Researcher: The surface this binder covers is a stretch of beta sheet and its adjoining loops on a fungal cyclin-dependent kinases regulatory subunit. The binder is a 72-residue minibinder.

The target sequence: MTPEEMGIDTSRRNPSPRPLSDNERARLEEFIDSIHYSTRYSDSEYEYRHVQLPKAMLKAIPSDYHDKSKGTLKLLWEEEWRAMGITQSLGWEHYEVHEPEPHILLFKRPLNYQPPQC

The starting binder: SGRLARDMRRYLRPFPGEPAREFRREVERIFRRYSGREAEEEIKRAARRIFPPLAEFIERYLKRRREEEERQ

The two are predicted to dock like this:
């Protein structure tokens, strides 16, 4: 299932996945063990999870991943949030931001998701 | 208070699913009966019962919000 089929507003992403440089990745590595992952919850169509980054990590994320007009992150491609150190199983998509606490990322996955292979 | 109620509505708006909807309804019931610190305690209790995935986040948010108010 594509992000568009999931209803994700891909116009809020970078036009194509932006890779982290080695230096940018190194700056983020100190935060990875401090990332907080919620338990999952669902409705009839999707599982959901929210992920809380340390606030200092949000500041260390390069400006190209930020939506300066809103003060939040852009929606991230899977390659982008994995490169930052967010680790979760396949099928999760970053679908929404949290304006009151911009370091919280909201993820969803189809309820009946089956990975292509394990 | 009205400010806390507006802040909580904004906080909860992007969270989807039935547990989140049930929790938002409970938060509205809480604000009809409680205000201030009492409303905060009832919200934290309700989150643990109704929407556990968000409970720790709400506790940290309310604590930080209270601390900011005390500095002013």
């Amino acid at each position: 299932m594509t992000p568009e089929e999931m209803g994700i507003d891909t116009s809020r992403r970078n036009p194509s996945p932006r890779p982290l440089s080695d230096n940018e990745r190194a700056r983020l590595e100190e935060f990875i063990d401090s990332i907080h992952y919620s338990t999952r919850y669902s409705d009839s169509e999707y599982e959901y999870r929210h992920v809380q980054l340390p606030k200092a990590m949000l500041k260390a994320i390069p400006s190209d991943y930020h939506d300066k007009s809103k003060g939040t992150l852009k929606l991230l491609w899977e390659e982008e949030w994995r490169a930052m150190g967010i680790t979760q199983s396949l099928g999760w998509e970053h679908y929404e931001v949290h304006e009151p606490e911009p370091h919280i990322l909201l993820f969803k996955r189809p309820l009946n998701y089956q990975p292509p292979q394990c | 208070s009205g400010r806390l109620a507006r802040d909580m509505r904004r906080y909860l708006r992007p969270f989807p699913g039935e547990p989140a909807r049930e929790f938002r309804r409970e938060v509205e019931r809480i604000f009809r009966r409680y205000s201030g610190r009492e409303a905060e305690e009832e919200i934290k209790r309700a989150a643990r019962r109704i929407f556990p995935p968000l409970a720790e986040f709400i506790e940290r948010y309310l604590k930080r919000r209270r601390e900011e108010e005390e500095r002013q």

Modeller: That surface offers tyrosines, histidines and aliphatic side chains, bordered by acidic loops. Every structure and outcome here comes from a computational prediction of the interface, with nothing measured in a lab.

Researcher: Take histidine in place of Phe51, a binder loop residue resting on target Tyr41. Should this design bind worse than the start?

Modeller: Yes, it is predicted to bind worse. His51 still meets Tyr41, so the more polar ring is probably just a poorer partner for it.

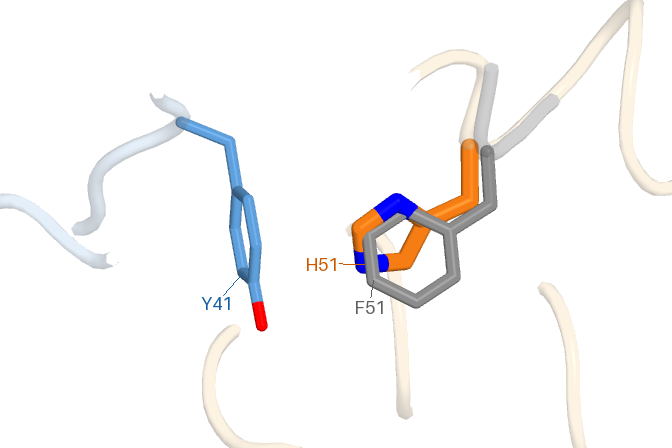
Histidine in place of Phe51 beside target Tyr41, with the old side chain gray, the new one orange and target residues blue. These views use one predicted model apiece and draw its polar contacts as dashes; some don't hold up in repeat predictions, and the text doesn't count them.

Researcher: From the start again, take asparagine in place of Tyr11 and leucine in place of Pro16. Tyr11, in helix 1, packs against and hydrogen-bonds to target His98 and Glu101; loop residue Pro16 touches target Tyr41, Tyr48 and Tyr95. Upgrade or downgrade?

Modeller: A large predicted downgrade. The binder cannot be placed reliably, so there are no contacts to interpret, and neither edit can be blamed alone.

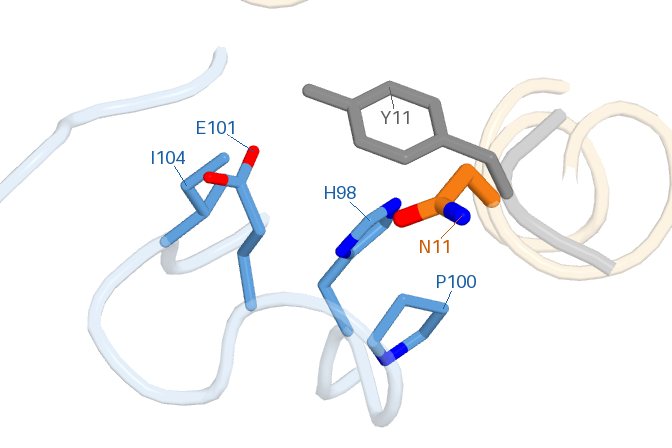
Asparagine in place of Tyr11, laid onto the earlier pose, with target His98, Pro100, Glu101 and Ile104.

Researcher: Which way does affinity move with glutamine in place of Tyr11 and leucine in place of Phe57? That helix 4 phenylalanine lies against target His36, His50, Gln52 and Ile104.

Modeller: Downward, in the prediction. Gln11 hydrogen-bonds to target His98 and touches Pro100 and Glu101, but lacks the hydrogen bond to Glu101. Leu57 loses both histidines, and binder Leu54 leaves target His50. Either edit could be responsible.

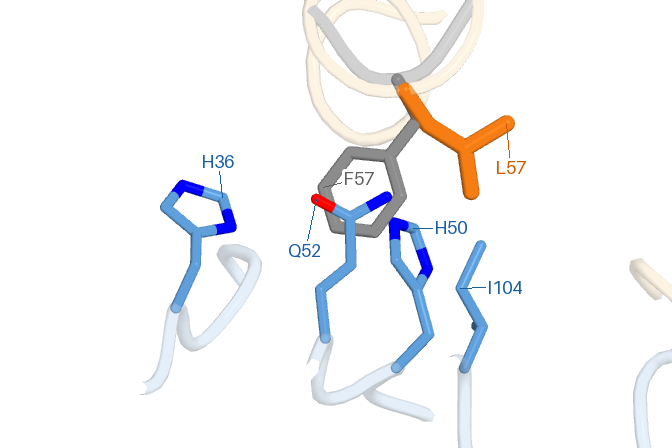
Leucine in place of Phe57, with target His36, His50, Gln52 and Ile104.

Researcher: Tell me whether threonine in place of that same Phe57, alone, gains or loses affinity.

Modeller: It gains predicted affinity and becomes the best design so far. Thr57 trades the ring's packing for a hydrogen bond to target Gln52. This partly polar patch may suit a smaller side chain.

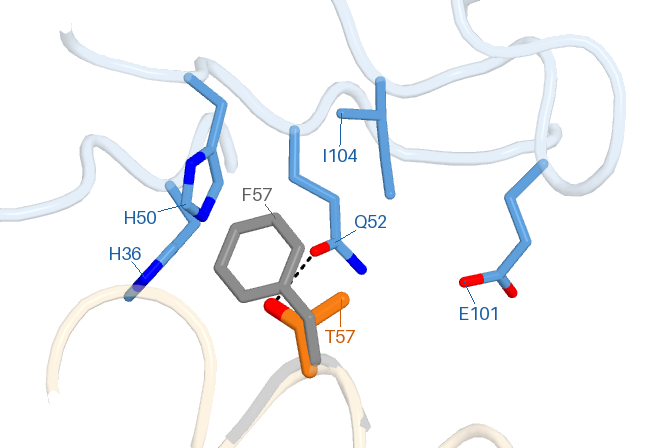
Threonine in place of Phe57, with target His36, His50, Gln52, Glu101 and Ile104.

Researcher: Keeping Thr57, take valine in place of Phe51 and leucine in place of Pro53. Both old residues touch target Tyr41, and Pro53, in helix 4, also meets target Thr39 and makes a backbone hydrogen bond to His50. What is the consequence for binding?

Modeller: Greatly reduced binding is predicted, with no dependable bound arrangement. Removing a ring while adding bulk nearby may spoil the fit around Tyr41.

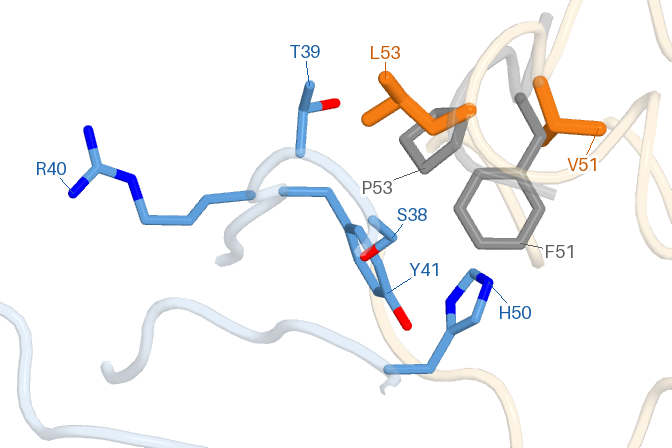
Leucine in place of Pro53 and valine in place of Phe51, with target Ser38, Thr39, Arg40, Tyr41 and His50.

Researcher: Should aspartate in place of Phe51, the ring on target Tyr41, bind worse than the best design so far?

Modeller: Yes, it is expected to bind far worse, and no convincing complex emerges. Together with the histidine result, this suggests that Tyr41 prefers a nonpolar neighbour and tolerates a negative charge poorly.

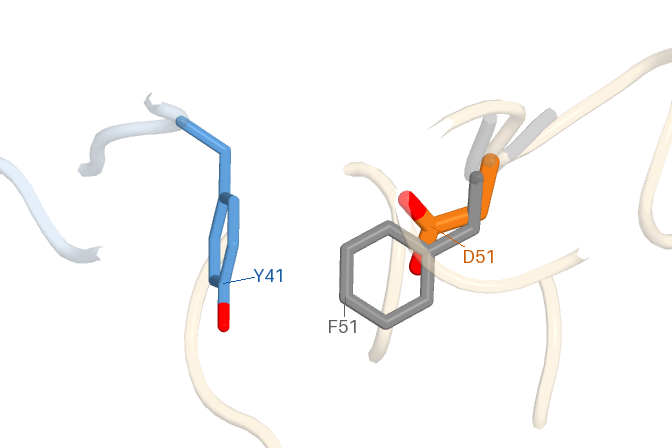
Aspartate in place of Phe51, beside target Tyr41.

Researcher: Consider alanine in place of Pro53, which contacts target Thr39, Tyr41 and His50, with proline in place of Thr57, the partner of target Gln52. Is that an upgrade or a downgrade?

Modeller: A predicted upgrade, and both edits carry forward. Ala53 gives up Thr39 but keeps Tyr41 and the backbone bond to His50. Pro57 only grazes the target, so the threonine's hydrogen bond appears dispensable. Elsewhere, binder Tyr11 now touches target Pro100, and binder Pro19 reaches target Tyr41. The pair may let the binder settle more snugly.

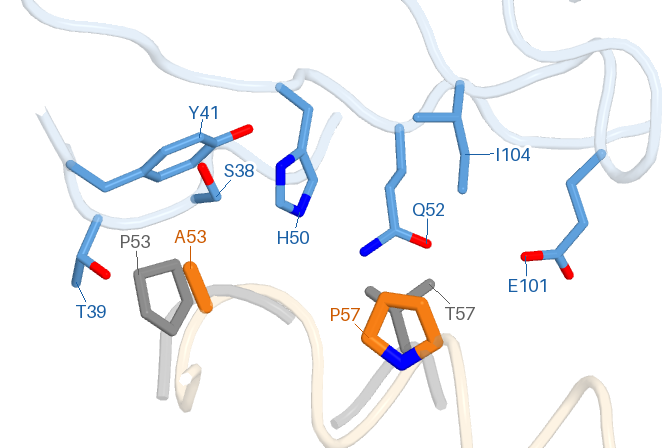
Alanine in place of Pro53 and proline in place of Thr57, with target residues including Tyr41, His50, Gln52 and Ile104.

Researcher: In helix 4, binder Tyr61 leans on target Glu101. Where does affinity go with glutamate in place of Tyr61?

Modeller: Computed affinity goes down. Glu61 puts a negative charge near Glu101, so repulsion and lost packing are likely causes. The salt bridge to Glu101 also passes from binder Arg64 to binder Arg60.

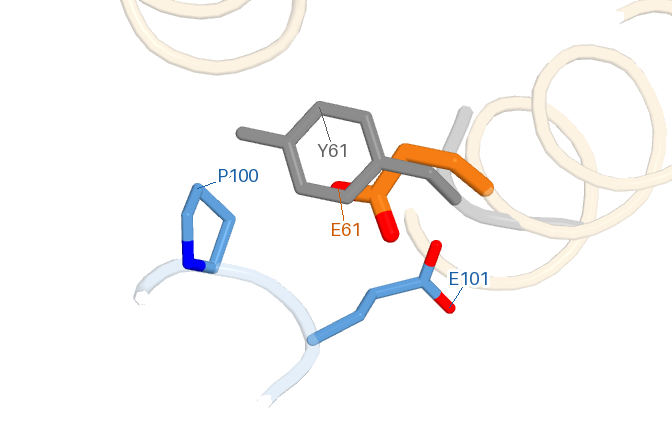
Glutamate in place of Tyr61, with target Pro100 and Glu101.

Researcher: Take threonine in place of Phe15, a loop residue covering target His50, His98 and Leu106, and asparagine in place of Arg60, which hydrogen-bonds from helix 4 to target Gln52. Is affinity gained or lost?

Modeller: Much of the predicted affinity is lost. Thr15 merely brushes the surface, Asn60 has no lasting contact, and binder Tyr11 loses its hydrogen bond to target Glu101. Uncovering the patch beneath the ring is a plausible cause, though the edits are not separated.

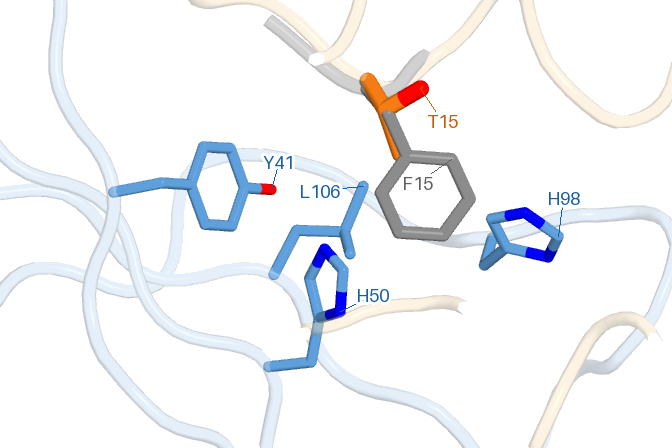
Threonine in place of Phe15, with target Tyr41, His50, His98 and Leu106.

Researcher: Summarise the effect of arginine in place of Tyr11 with methionine in place of Arg64. Tyr11 sits against target His98, Pro100 and Glu101; Arg64, in helix 4, forms a salt bridge with Glu101 but lies near the positive target Lys55.

Modeller: Sharply reduced binding, as modelled. Arg11 pairs with Glu101 but no longer packs against His98, and Met64 finds no stable partner. Binder Pro14 and Leu54 also lose packing on the sheet. New charge pairing apparently cannot make up for these losses.

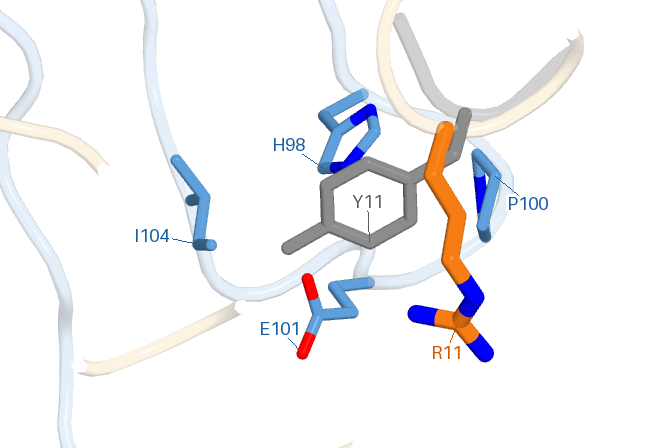
Arginine in place of Tyr11, with target His98, Pro100, Glu101 and Ile104.

Researcher: Now valine in place of Ala53, which meets target Tyr41 and His50, and isoleucine in place of Arg64, the partner of target Glu101. Should this bind worse than the best design so far?

Modeller: Yes, the prediction is worse. Val53 touches target Ser38 and Tyr41 but loses the backbone bond to His50, perhaps because its branched side chain holds the helix away. Ile64 only skims target Lys55, while binder Arg60 takes over the salt bridge. Both edits may contribute.

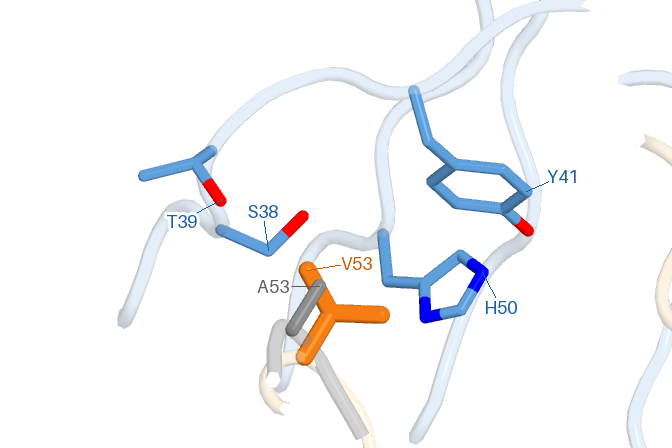
Valine in place of Ala53, with target Ser38, Thr39, Tyr41 and His50.

Researcher: What about tryptophan in place of Phe15, over target His50, His98 and Leu106, with histidine in place of Glu18, whose helix 2 backbone bonds to that of target Ser42? Upgrade or downgrade?

Modeller: A predicted downgrade. Trp15 adds target Tyr41 and Ile104 but leaves His50, while His18 keeps the backbone bond and touches target Asp43. Binder Arg10, Pro14 and Leu54 all lose some packing, which suggests that the larger ring may displace its neighbours.

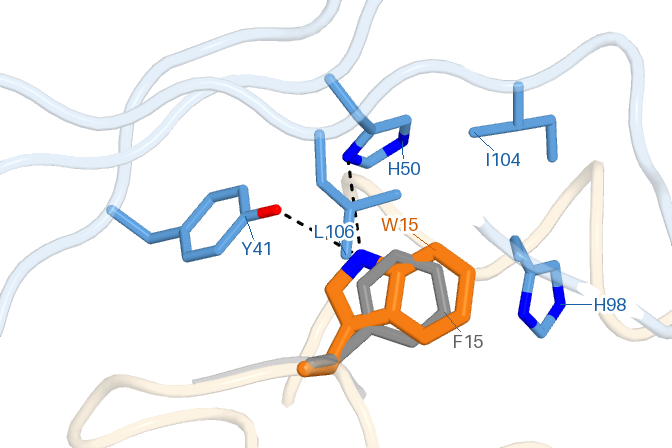
Tryptophan in place of Phe15, with target Tyr41, His50, His98, Ile104 and Leu106.

Researcher: Take glycine in place of Pro16, now against target Tyr48 and Tyr95, and isoleucine in place of Arg60, which bonds to target Gln52. Which direction does affinity move?

Modeller: Upward, by prediction, making this the best design so far. The backbones of binder Gly16 and Pro14 both hydrogen-bond to target Tyr95. Pro14 also gains packing against target Glu96, as does binder Arg21 against target Asp43. Ile60 makes no persistent contact. Glycine's flexibility may let the loop approach the strand, but the gain belongs to the pair.

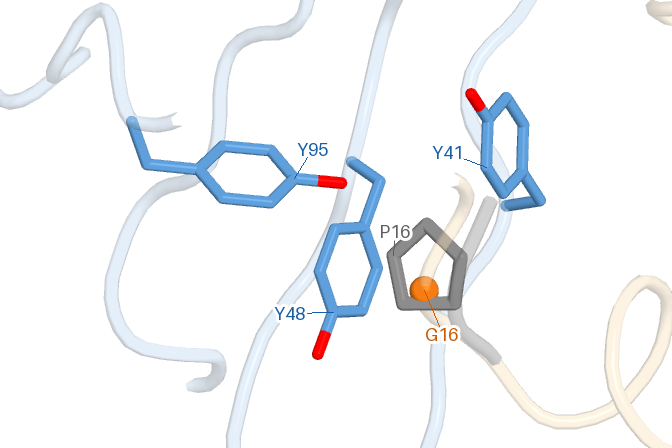
Glycine in place of Pro16, with target Tyr41, Tyr48 and Tyr95.

Researcher: On that design, put asparagine in place of Phe15 and tyrosine in place of Ala53. Both old residues contact target His50, through ring and backbone respectively. Does it gain or lose affinity?

Modeller: It loses heavily in predicted affinity, and its position on the target becomes uncertain. A polar residue at 15 and crowding at 53 would fit the earlier designs, but no contacts are available to confirm that.

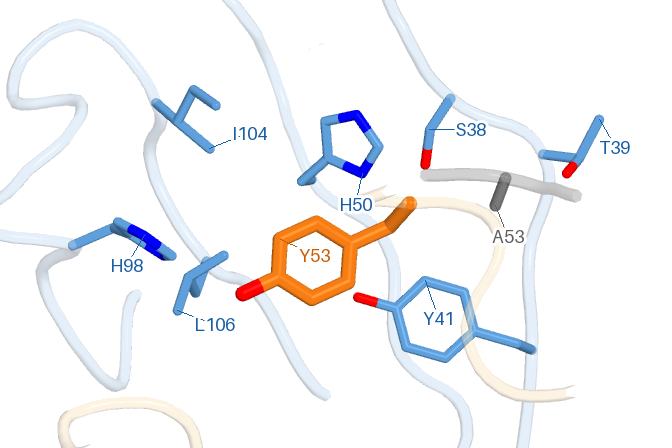
Tyrosine in place of Ala53, with target residues including Ser38, Thr39, Tyr41 and His50.

Researcher: What happens to binding with methionine in place of Pro14 and isoleucine in place of Phe51? The loop proline contacts target Tyr95, Glu96, His98 and Leu106, and the phenylalanine rests on target Tyr41.

Modeller: Reduced binding is expected. Met14 retains only Glu96, while Ile51 still touches Tyr41. Helix 2 contacts rearrange, and binder Arg21 loses target Asp43. Proline may hold the loop in shape, although the missing ring at 51 could matter too.

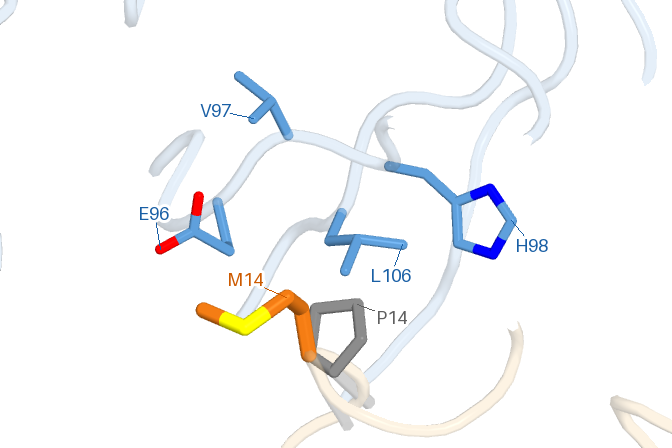
Methionine in place of Pro14, with target Glu96, Val97, His98 and Leu106.

Researcher: Binder Arg21, in helix 2, lies against target Asp43 and forms a salt bridge with it. Should lysine in place of Arg21 bind worse?

Modeller: No, predicted binding is about the same, and arginine stays. Lys21 has no consistent target contact, while binder Glu18 now touches Asp43. That salt bridge probably contributes little.

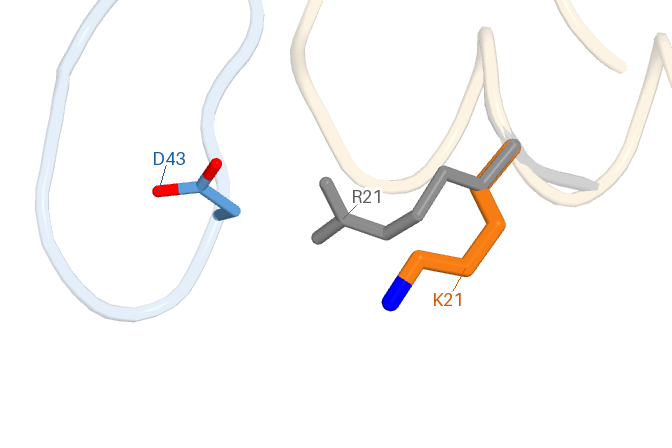
Lysine in place of Arg21, beside target Asp43.

Researcher: Which design ranks best overall?

Modeller: The one with glycine in place of Pro16, alanine in place of Pro53, proline in place of Phe57 and isoleucine in place of Arg60. It is predicted to bind far better than the start, with a confidently modelled interface.

Its sequence: SGRLARDMRRYLRPFGGEPAREFRREVERIFRRYSGREAEEEIKRAARRIFPALAEPIEIYLKRRREEEERQ

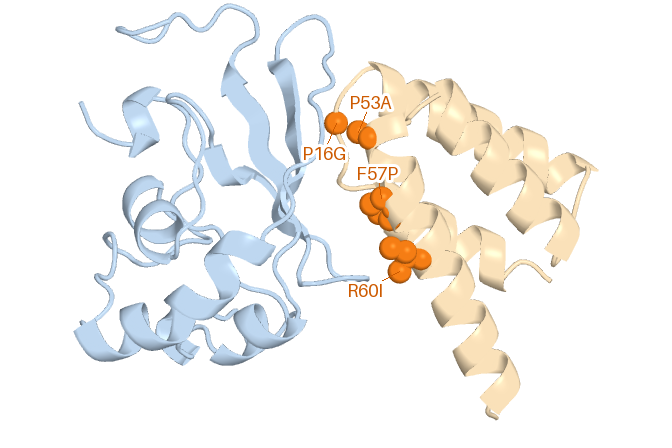
The whole final complex, with the target pale blue, the binder pale orange and side chains that differ from the start as orange spheres.

Researcher: So what does this target want from a binder?

Modeller: The predictions favor binder Tyr11 against target His98, Pro100 and Glu101, binder Pro14 and Phe15 over target His98 and Leu106, and a nonpolar ring at binder position 51 on target Tyr41. They favor small residues at binder positions 16 and 53, whose backbones bond to target Tyr95 and His50, and a compact one at 57. Near target Glu101, the best design keeps Tyr61 and Arg64, whereas the contacts of binder Arg21 and Arg60 seem expendable.

They argue against acidic residues at binder positions 51 and 61, bulk at 53, and replacing the rings at 11, 14 or 15. Only positions 21, 51, 57 and 61 are edited alone, so the advice on the others is inferred from paired edits.